Researcher: The target is an oxidoreductase from Mycobacterium: MIQEVVLTDDRREVAGMLAAKYGNLLTANEILQSPTLLIGTVEQIARQLRANRERYGFTHYTIPQPHVAAFAPVITVLGDLN

The starting nanobody, numbered sequentially along its chain, is: QVQLQESGGGLVQPGGSLRLSCAASGSNSSIYAMGWYRQTPGNQRELVATIYSNGNTDYADSLKGRFTISRENAENTVYLQMNSLKPEDTAIYYCKYAYIDRYGLAIDYWGQGTQVTVSS

Predicted structure:
């Protein structure tokens, strides 16, 4: 269910680039609010995934193949906090 | 490998104008951000303006109406038009080019910076 994973120190800039990629289908603000677009530092993404679990009950995620390597550190952080 | 070439800085009197230019070479991404940041001694770089590959722009709230970012069509060259300059606009201005690689990493390139000085 995860559509994009982007590791960045600048979430707003990346949201703007993704808005451009999606051709006006989503604004940058809508992208930053999306539970399926994981944008930020490893710690920010891990925090987002915990919040999504508590708010929406999401407990399992499918990560697209190109993003698996970028997502690996997030898995480590999530494991360390258990 | 992206290289950024900045120009247009210098010394100007309060109320004056400058136009900064930044050309990116070696880029091949269709999804990118280009923009300008500025930095004074002892402070972090702050956003001035960004333009995205679809033409959308973002500005620092305090600079709206005085500064305009624009781009050459089909080229990776951006401009910052700075009007009604004030002494507090004195800073080193940096061009930034950013894109997202195929693995989901945001990659940044920075210019060397150009000095803008607004003084009587």
């Amino acid at each position: 269910m995860i559509q994009e994973v982007v590791l960045t120190d600048d979430r707003r800039e990346v949201a703007g680039m993704l808005a451009a990629k999606y051709g006006n289908l989503l604004t940058a603000n809508e992208i930053l609010q999306s539970p399926t677009l994981l944008i930020g530092t490893v710690e920010q993404i891990a925090r987002q995934l915990r919040a999504n679990r508590e708010r929406y009950g999401f407990t399992h995620y499918t990560i697209p193949q190109p993003h698996v390597a970028a997502f690996a550190p997030v898995i480590t952080v999530l494991g360390d906090l258990n | 490998q992206v290289q950024l070439q900045e120009s247009g800085g210098g010394l100007v009197q309060p109320g004056g104008s400058l136009r900064l230019s930044c050309a990116a070479s070696g880029s091949n991404s269709s999804i990118y951000a280009m923009g300008w940041y500025r930095q004074t001694p002892g402070n972090q770089r702050e956003l001035v303006a960004t333009i995205y590959s679809n033409g959308n722009t973002d500005y620092a709230d305090s600079l709206k109406g005085r500064f305009t970012i624009s781009r050459e069509n089909a080229e990776n060259t951006v401009y910052l038009q700075m009007n009604s300059l004030k002494p507090e606009d004195t800073a080193i201005y940096y061009c930034k080019y950013a894109y997202i690689d195929r693995y989901g990493l945001a990659i940044d390139y920075w210019g060397q910076g150009t000095q803008v000085t607004v003084s009587s």

Modeller: Every structure and binding outcome here is a computational prediction, not a measurement.

Researcher: Would p.Tyr52His in CDR2 with p.Arg102Phe in CDR3 be a step backward for this binder?

Modeller: Yes, predicted binding worsens, so the start remains the working design. Tyr52 lies against the target's helical Glu13, Gly16 and Met17, and the smaller histidine loses Glu13. Phe102 rests on target Pro66, which arginine only grazes. Neither replacement can be blamed separately.

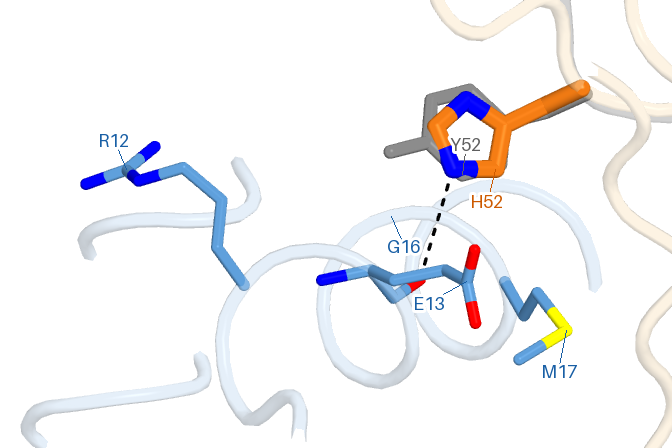
Replacement p.Tyr52His near target Glu13, Gly16 and Met17, with the old side chain gray, the new one orange and target residues blue. Here and below, any dashes link polar atoms that lie close in one sampled model; the text counts only contacts that most of the models share.

Researcher: Does p.Ile100Phe in CDR3 make this a better binder?

Modeller: No, a far worse one in the prediction. Ile100 nestles against target Val6, Met17 and Leu18, while phenylalanine yields no reliable complex. This hydrophobic patch probably lacks room for a ring.

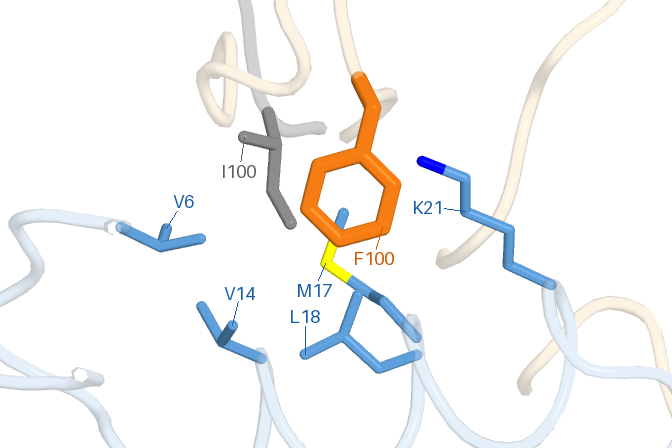
Replacement p.Ile100Phe with target Val6, Met17 and Leu18.

Researcher: Summarise the binding consequence of p.Ala98Phe with p.Ile100Met, both in CDR3.

Modeller: Sharply reduced predicted binding. Ala98 originally just brushes target Glu13 and Met17, and the variant has no dependable placement. Crowding at 98 or losing isoleucine's branched shape could be responsible.

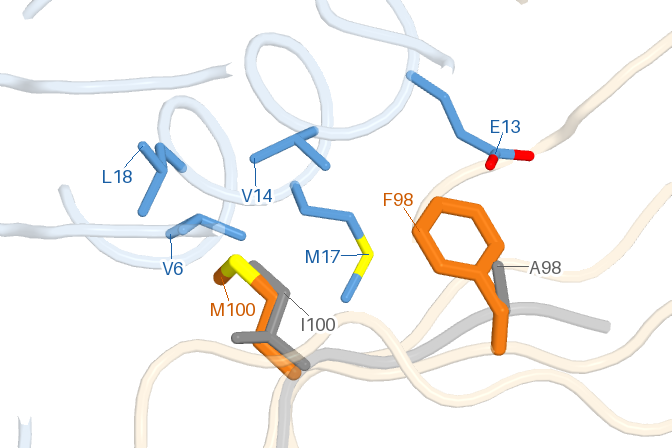
Replacements p.Ala98Phe and p.Ile100Met with target Val6, Glu13, Met17 and Leu18.

Researcher: Would p.Tyr52Trp with p.Arg102Tyr be a step backward?

Modeller: No, a predicted step forward, and this becomes the working design. Trp52 keeps tyrosine's contacts and adds a hydrogen bond to the target's Glu13 backbone, something its indole NH is suited to. Tyr102 settles against target Pro66, and binder Ile31 gains target Ala20. Either replacement, or both, may account for the improvement.

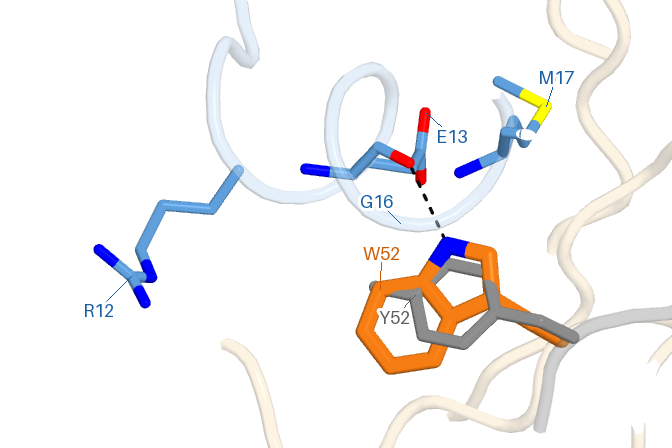
Replacement p.Tyr52Trp with target Glu13, Gly16 and Met17.

Researcher: Does p.Tyr102Lys make that a better binder?

Modeller: No, it is modelled as far worse. Lysine hardly reaches target Pro66, suggesting that proline prefers a flat ring to a flexible, charged chain. Binder Ala98 gains target Met17, but Trp52 loses its hydrogen bond, Ile31 loses target Ala20, and Ala33 loses target Glu13.

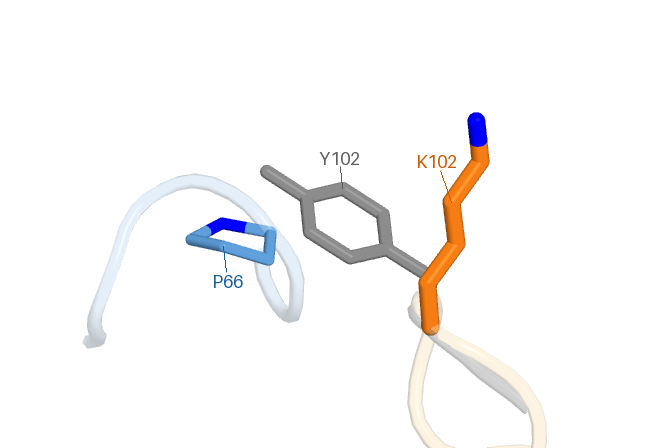
Replacement p.Tyr102Lys with target Pro66.

Researcher: What is the binding consequence of p.Leu105Tyr in CDR3?

Modeller: Enhanced predicted binding, and the replacement is carried forward. Leucine contacts Leu7 on a target strand. Tyrosine keeps that and also reaches Ala70 on a target helix, so its longer, aromatic side chain probably helps by spanning the two.

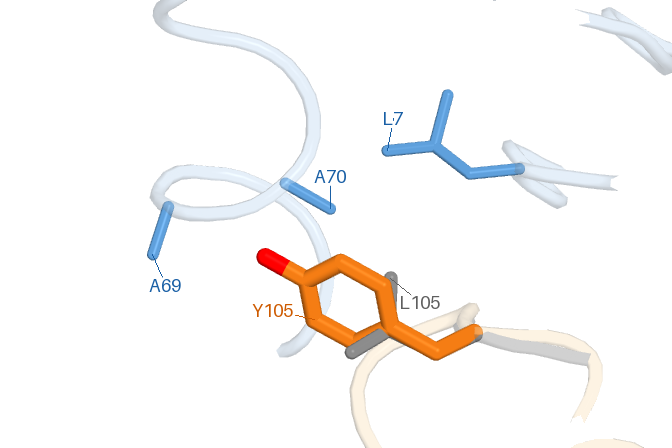
Replacement p.Leu105Tyr with target Leu7, Ala69 and Ala70.

Researcher: Would p.Ala98Arg set the binder back?

Modeller: Yes, computed binding worsens greatly. Where alanine makes scant contact, arginine hydrogen-bonds to target Thr8, forms salt bridges with Asp9 and Glu13, and presses against Glu13 and Met17. However, binder Ile100 loses target Leu18. The added bulk may disturb hydrophobic packing that matters more than the new polar bonds.

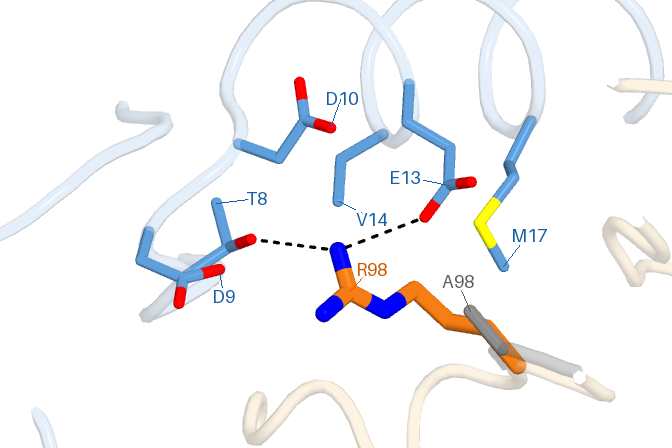
Replacement p.Ala98Arg with target Thr8, Asp9, Glu13 and Met17.

Researcher: Does p.Tyr99Lys with p.Tyr102Trp, both in CDR3, improve the binder?

Modeller: No, it is predicted to be worse. Either side chain at 99 only skims target Met17, and tryptophan meets Pro66 as tyrosine does. Binder Ile100 again loses target Leu18, perhaps through a shift in the loop, but which replacement causes that is unclear.

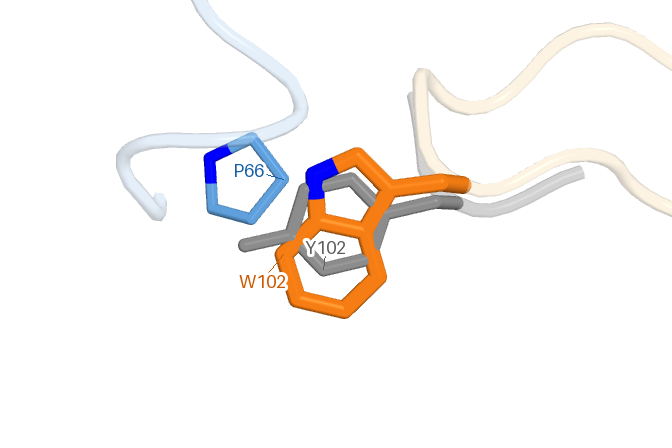
Replacement p.Tyr102Trp with target Pro66.

Researcher: Summarise the effect on binding of p.Ile31Trp in CDR1.

Modeller: Greatly reduced binding is expected. Isoleucine sits against target Met17, Ala20 and Lys21, whereas tryptophan keeps no consistent contact. It is probably too bulky for that spot on the helix.

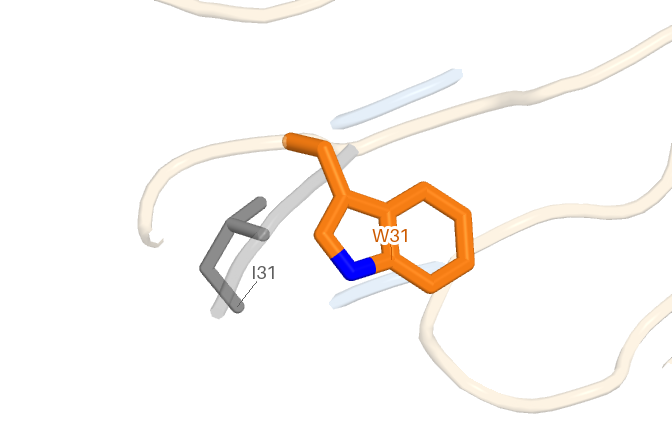
Replacement p.Ile31Trp, with the old binder laid onto the new pose and no target residue close enough to draw.

Researcher: Would p.Asp108Ser in CDR3 be a step backward?

Modeller: No, more like standing still in the prediction, so Asp108 stays. Its negative charge lies near that of target Glu13, while neutral serine only grazes that residue. Any repulsion apparently costs little.

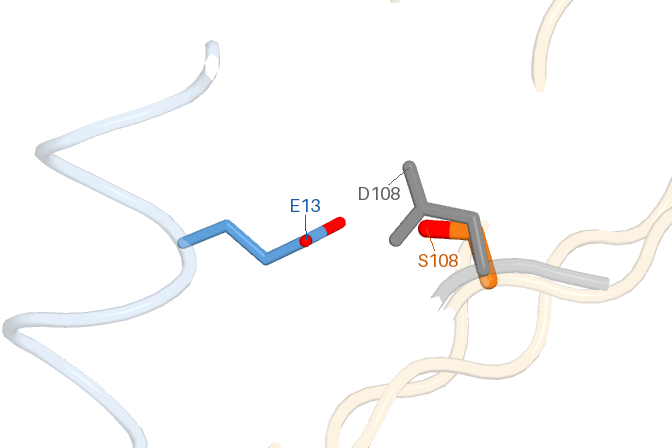
Replacement p.Asp108Ser with target Glu13.

Researcher: Does p.Lys96Phe with p.Tyr103Arg, both in CDR3, make a better binder?

Modeller: No, a far worse one by prediction, with no trustworthy complex. In the working design, Lys96 forms a salt bridge with target Glu13, and Tyr103 lightly brushes Pro66, His67 and Ala70. Phenylalanine cannot supply that charge pairing, a plausible cause, though the arginine may contribute.

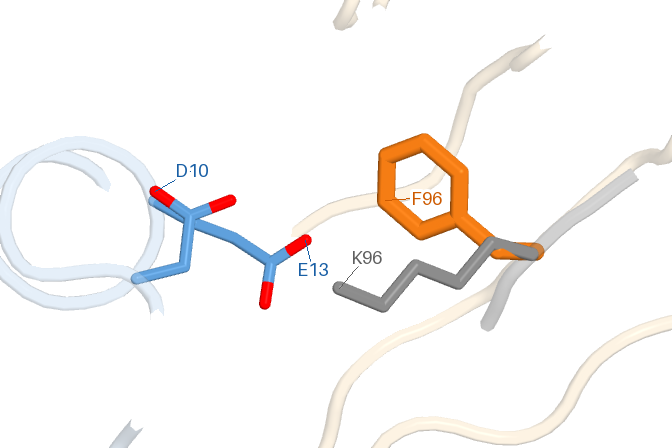
Replacement p.Lys96Phe with target Asp10 and Glu13, the variant laid onto the earlier design's pose.

Researcher: What do p.Tyr99Phe and p.Gly104Leu in CDR3 together mean for binding?

Modeller: Much weaker predicted binding, with no convincing placement. Tyr99 is marginal to target Met17, but Gly104 makes a backbone-to-backbone hydrogen bond with target Leu7. Leucine may obstruct that close approach or restrict the loop, although the pair leaves this unproven.

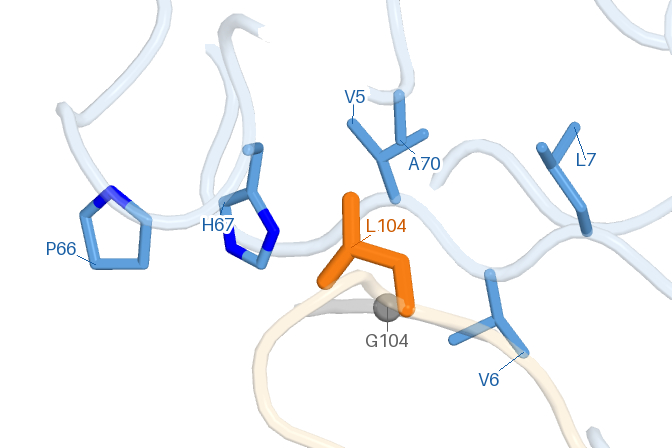
Replacement p.Gly104Leu with target Val5, Val6, Leu7 and His67.

Researcher: Would p.Tyr32Asn in CDR1 with p.Ala106Val in CDR3 be a step backward?

Modeller: No, a modelled step forward, and both join the working design. Position 32 stays marginal to target Met17. Valine trades alanine's backbone hydrogen bond with target Leu7 and packing against Thr8 for faint contacts with Val6, Leu7, Thr8, Glu13 and Val14. Binder Tyr103 gains firmer contact with target Pro66, while Ala33 loses target Glu13. These contacts do not clearly explain the improvement or credit either replacement.

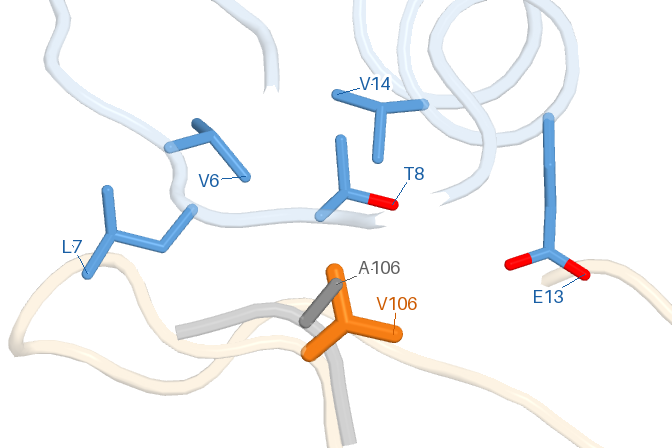
Replacement p.Ala106Val with target Val6, Leu7, Thr8, Glu13 and Val14.

Researcher: Does p.Ile31Val make this a better binder?

Modeller: No, it is about the same in the prediction, and Ile31 stays. The shorter valine gives up target Ala20 but holds Met17 and Lys21, which seems sufficient.

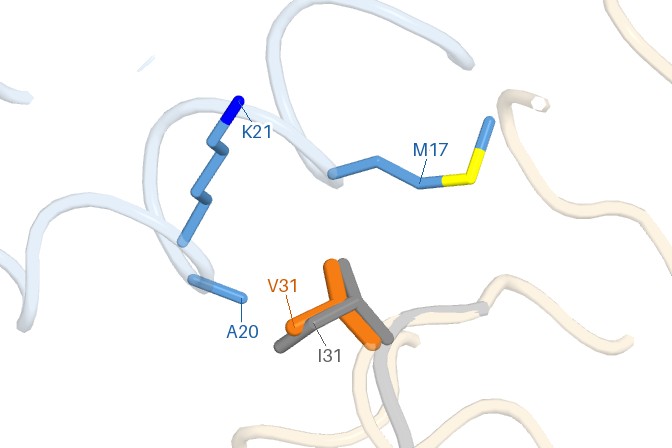
Replacement p.Ile31Val with target Met17, Ala20 and Lys21.

Researcher: Summarise the binding consequence of p.Ile31Val with p.Asp108Ser.

Modeller: Essentially unaltered predicted binding, so neither is kept. Valine again loses target Ala20, and serine removes the like charge near target Glu13 without making a lasting contact. Each is also neutral alone.

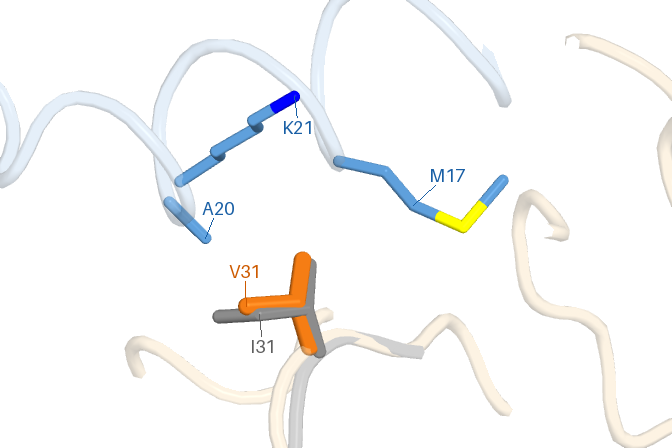
Replacement p.Ile31Val beside target Met17, Ala20 and Lys21.

Researcher: Would p.Ile31Val with p.Asp58Thr in CDR2 be a step backward?

Modeller: No, computed binding holds about level, and the working design is unchanged. Valine behaves as before. Asp58 only skims target Arg12 and threonine makes no stable contact, so that position seems peripheral.

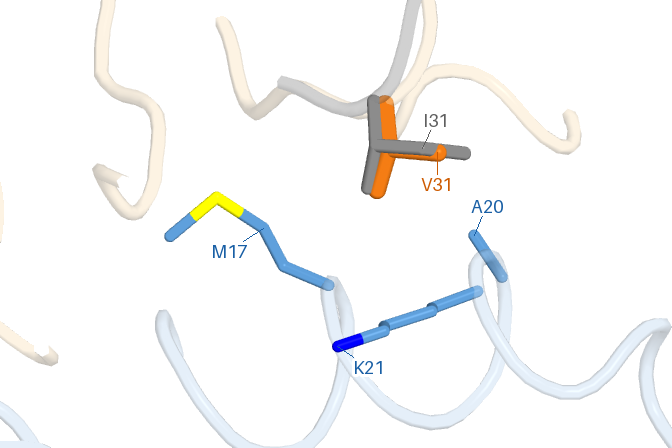
Replacement p.Ile31Val against target Met17, Ala20 and Lys21.

Researcher: Which design is best overall?

Modeller: The one carrying p.Tyr32Asn, p.Tyr52Trp, p.Arg102Tyr, p.Leu105Tyr and p.Ala106Val. It is predicted to bind far better than the start, with a confidently modelled interface. Its sequence is: QVQLQESGGGLVQPGGSLRLSCAASGSNSSINAMGWYRQTPGNQRELVATIWSNGNTDYADSLKGRFTISRENAENTVYLQMNSLKPEDTAIYYCKYAYIDYYGYVIDYWGQGTQVTVSS

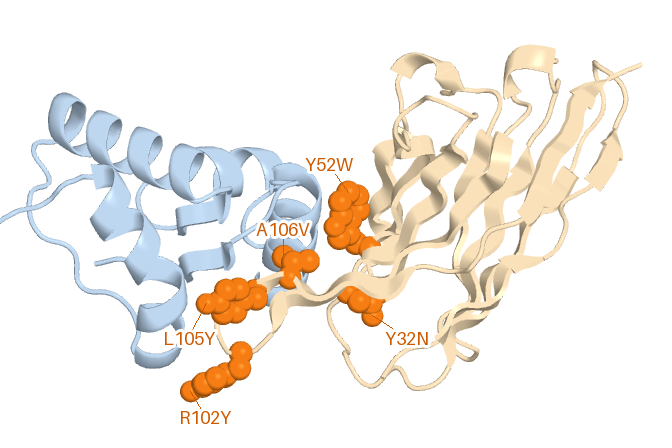
The whole final complex, with the target pale blue, the binder pale orange and side chains that differ from the start as orange spheres.

Researcher: What does this target want from a binder?

Modeller: The predictions favor close-fitting hydrophobic contact around the target's Met17 helix: isoleucine at binder position 100 against Val6, Met17 and Leu18, isoleucine or valine at 31, and small alanine at 98. The best design also covers that helix with Ala33 and Trp52, while its Asn54 meets target Ala20 and hydrogen-bonds to Asn24.

They also favor tyrosine at 102 against target Pro66 and at 105 across Leu7 and Ala70. Binder Lys96, paired with target Glu13, and Gly104, bonded to the Leu7 backbone, look worth keeping, though each is only changed alongside another residue. Positions 58 and 108 appear tolerant.

The predictions argue against large rings at 31 and 100, lysine at 102 and arginine at 98. Extra salt bridges appear to be no substitute for a snug hydrophobic fit.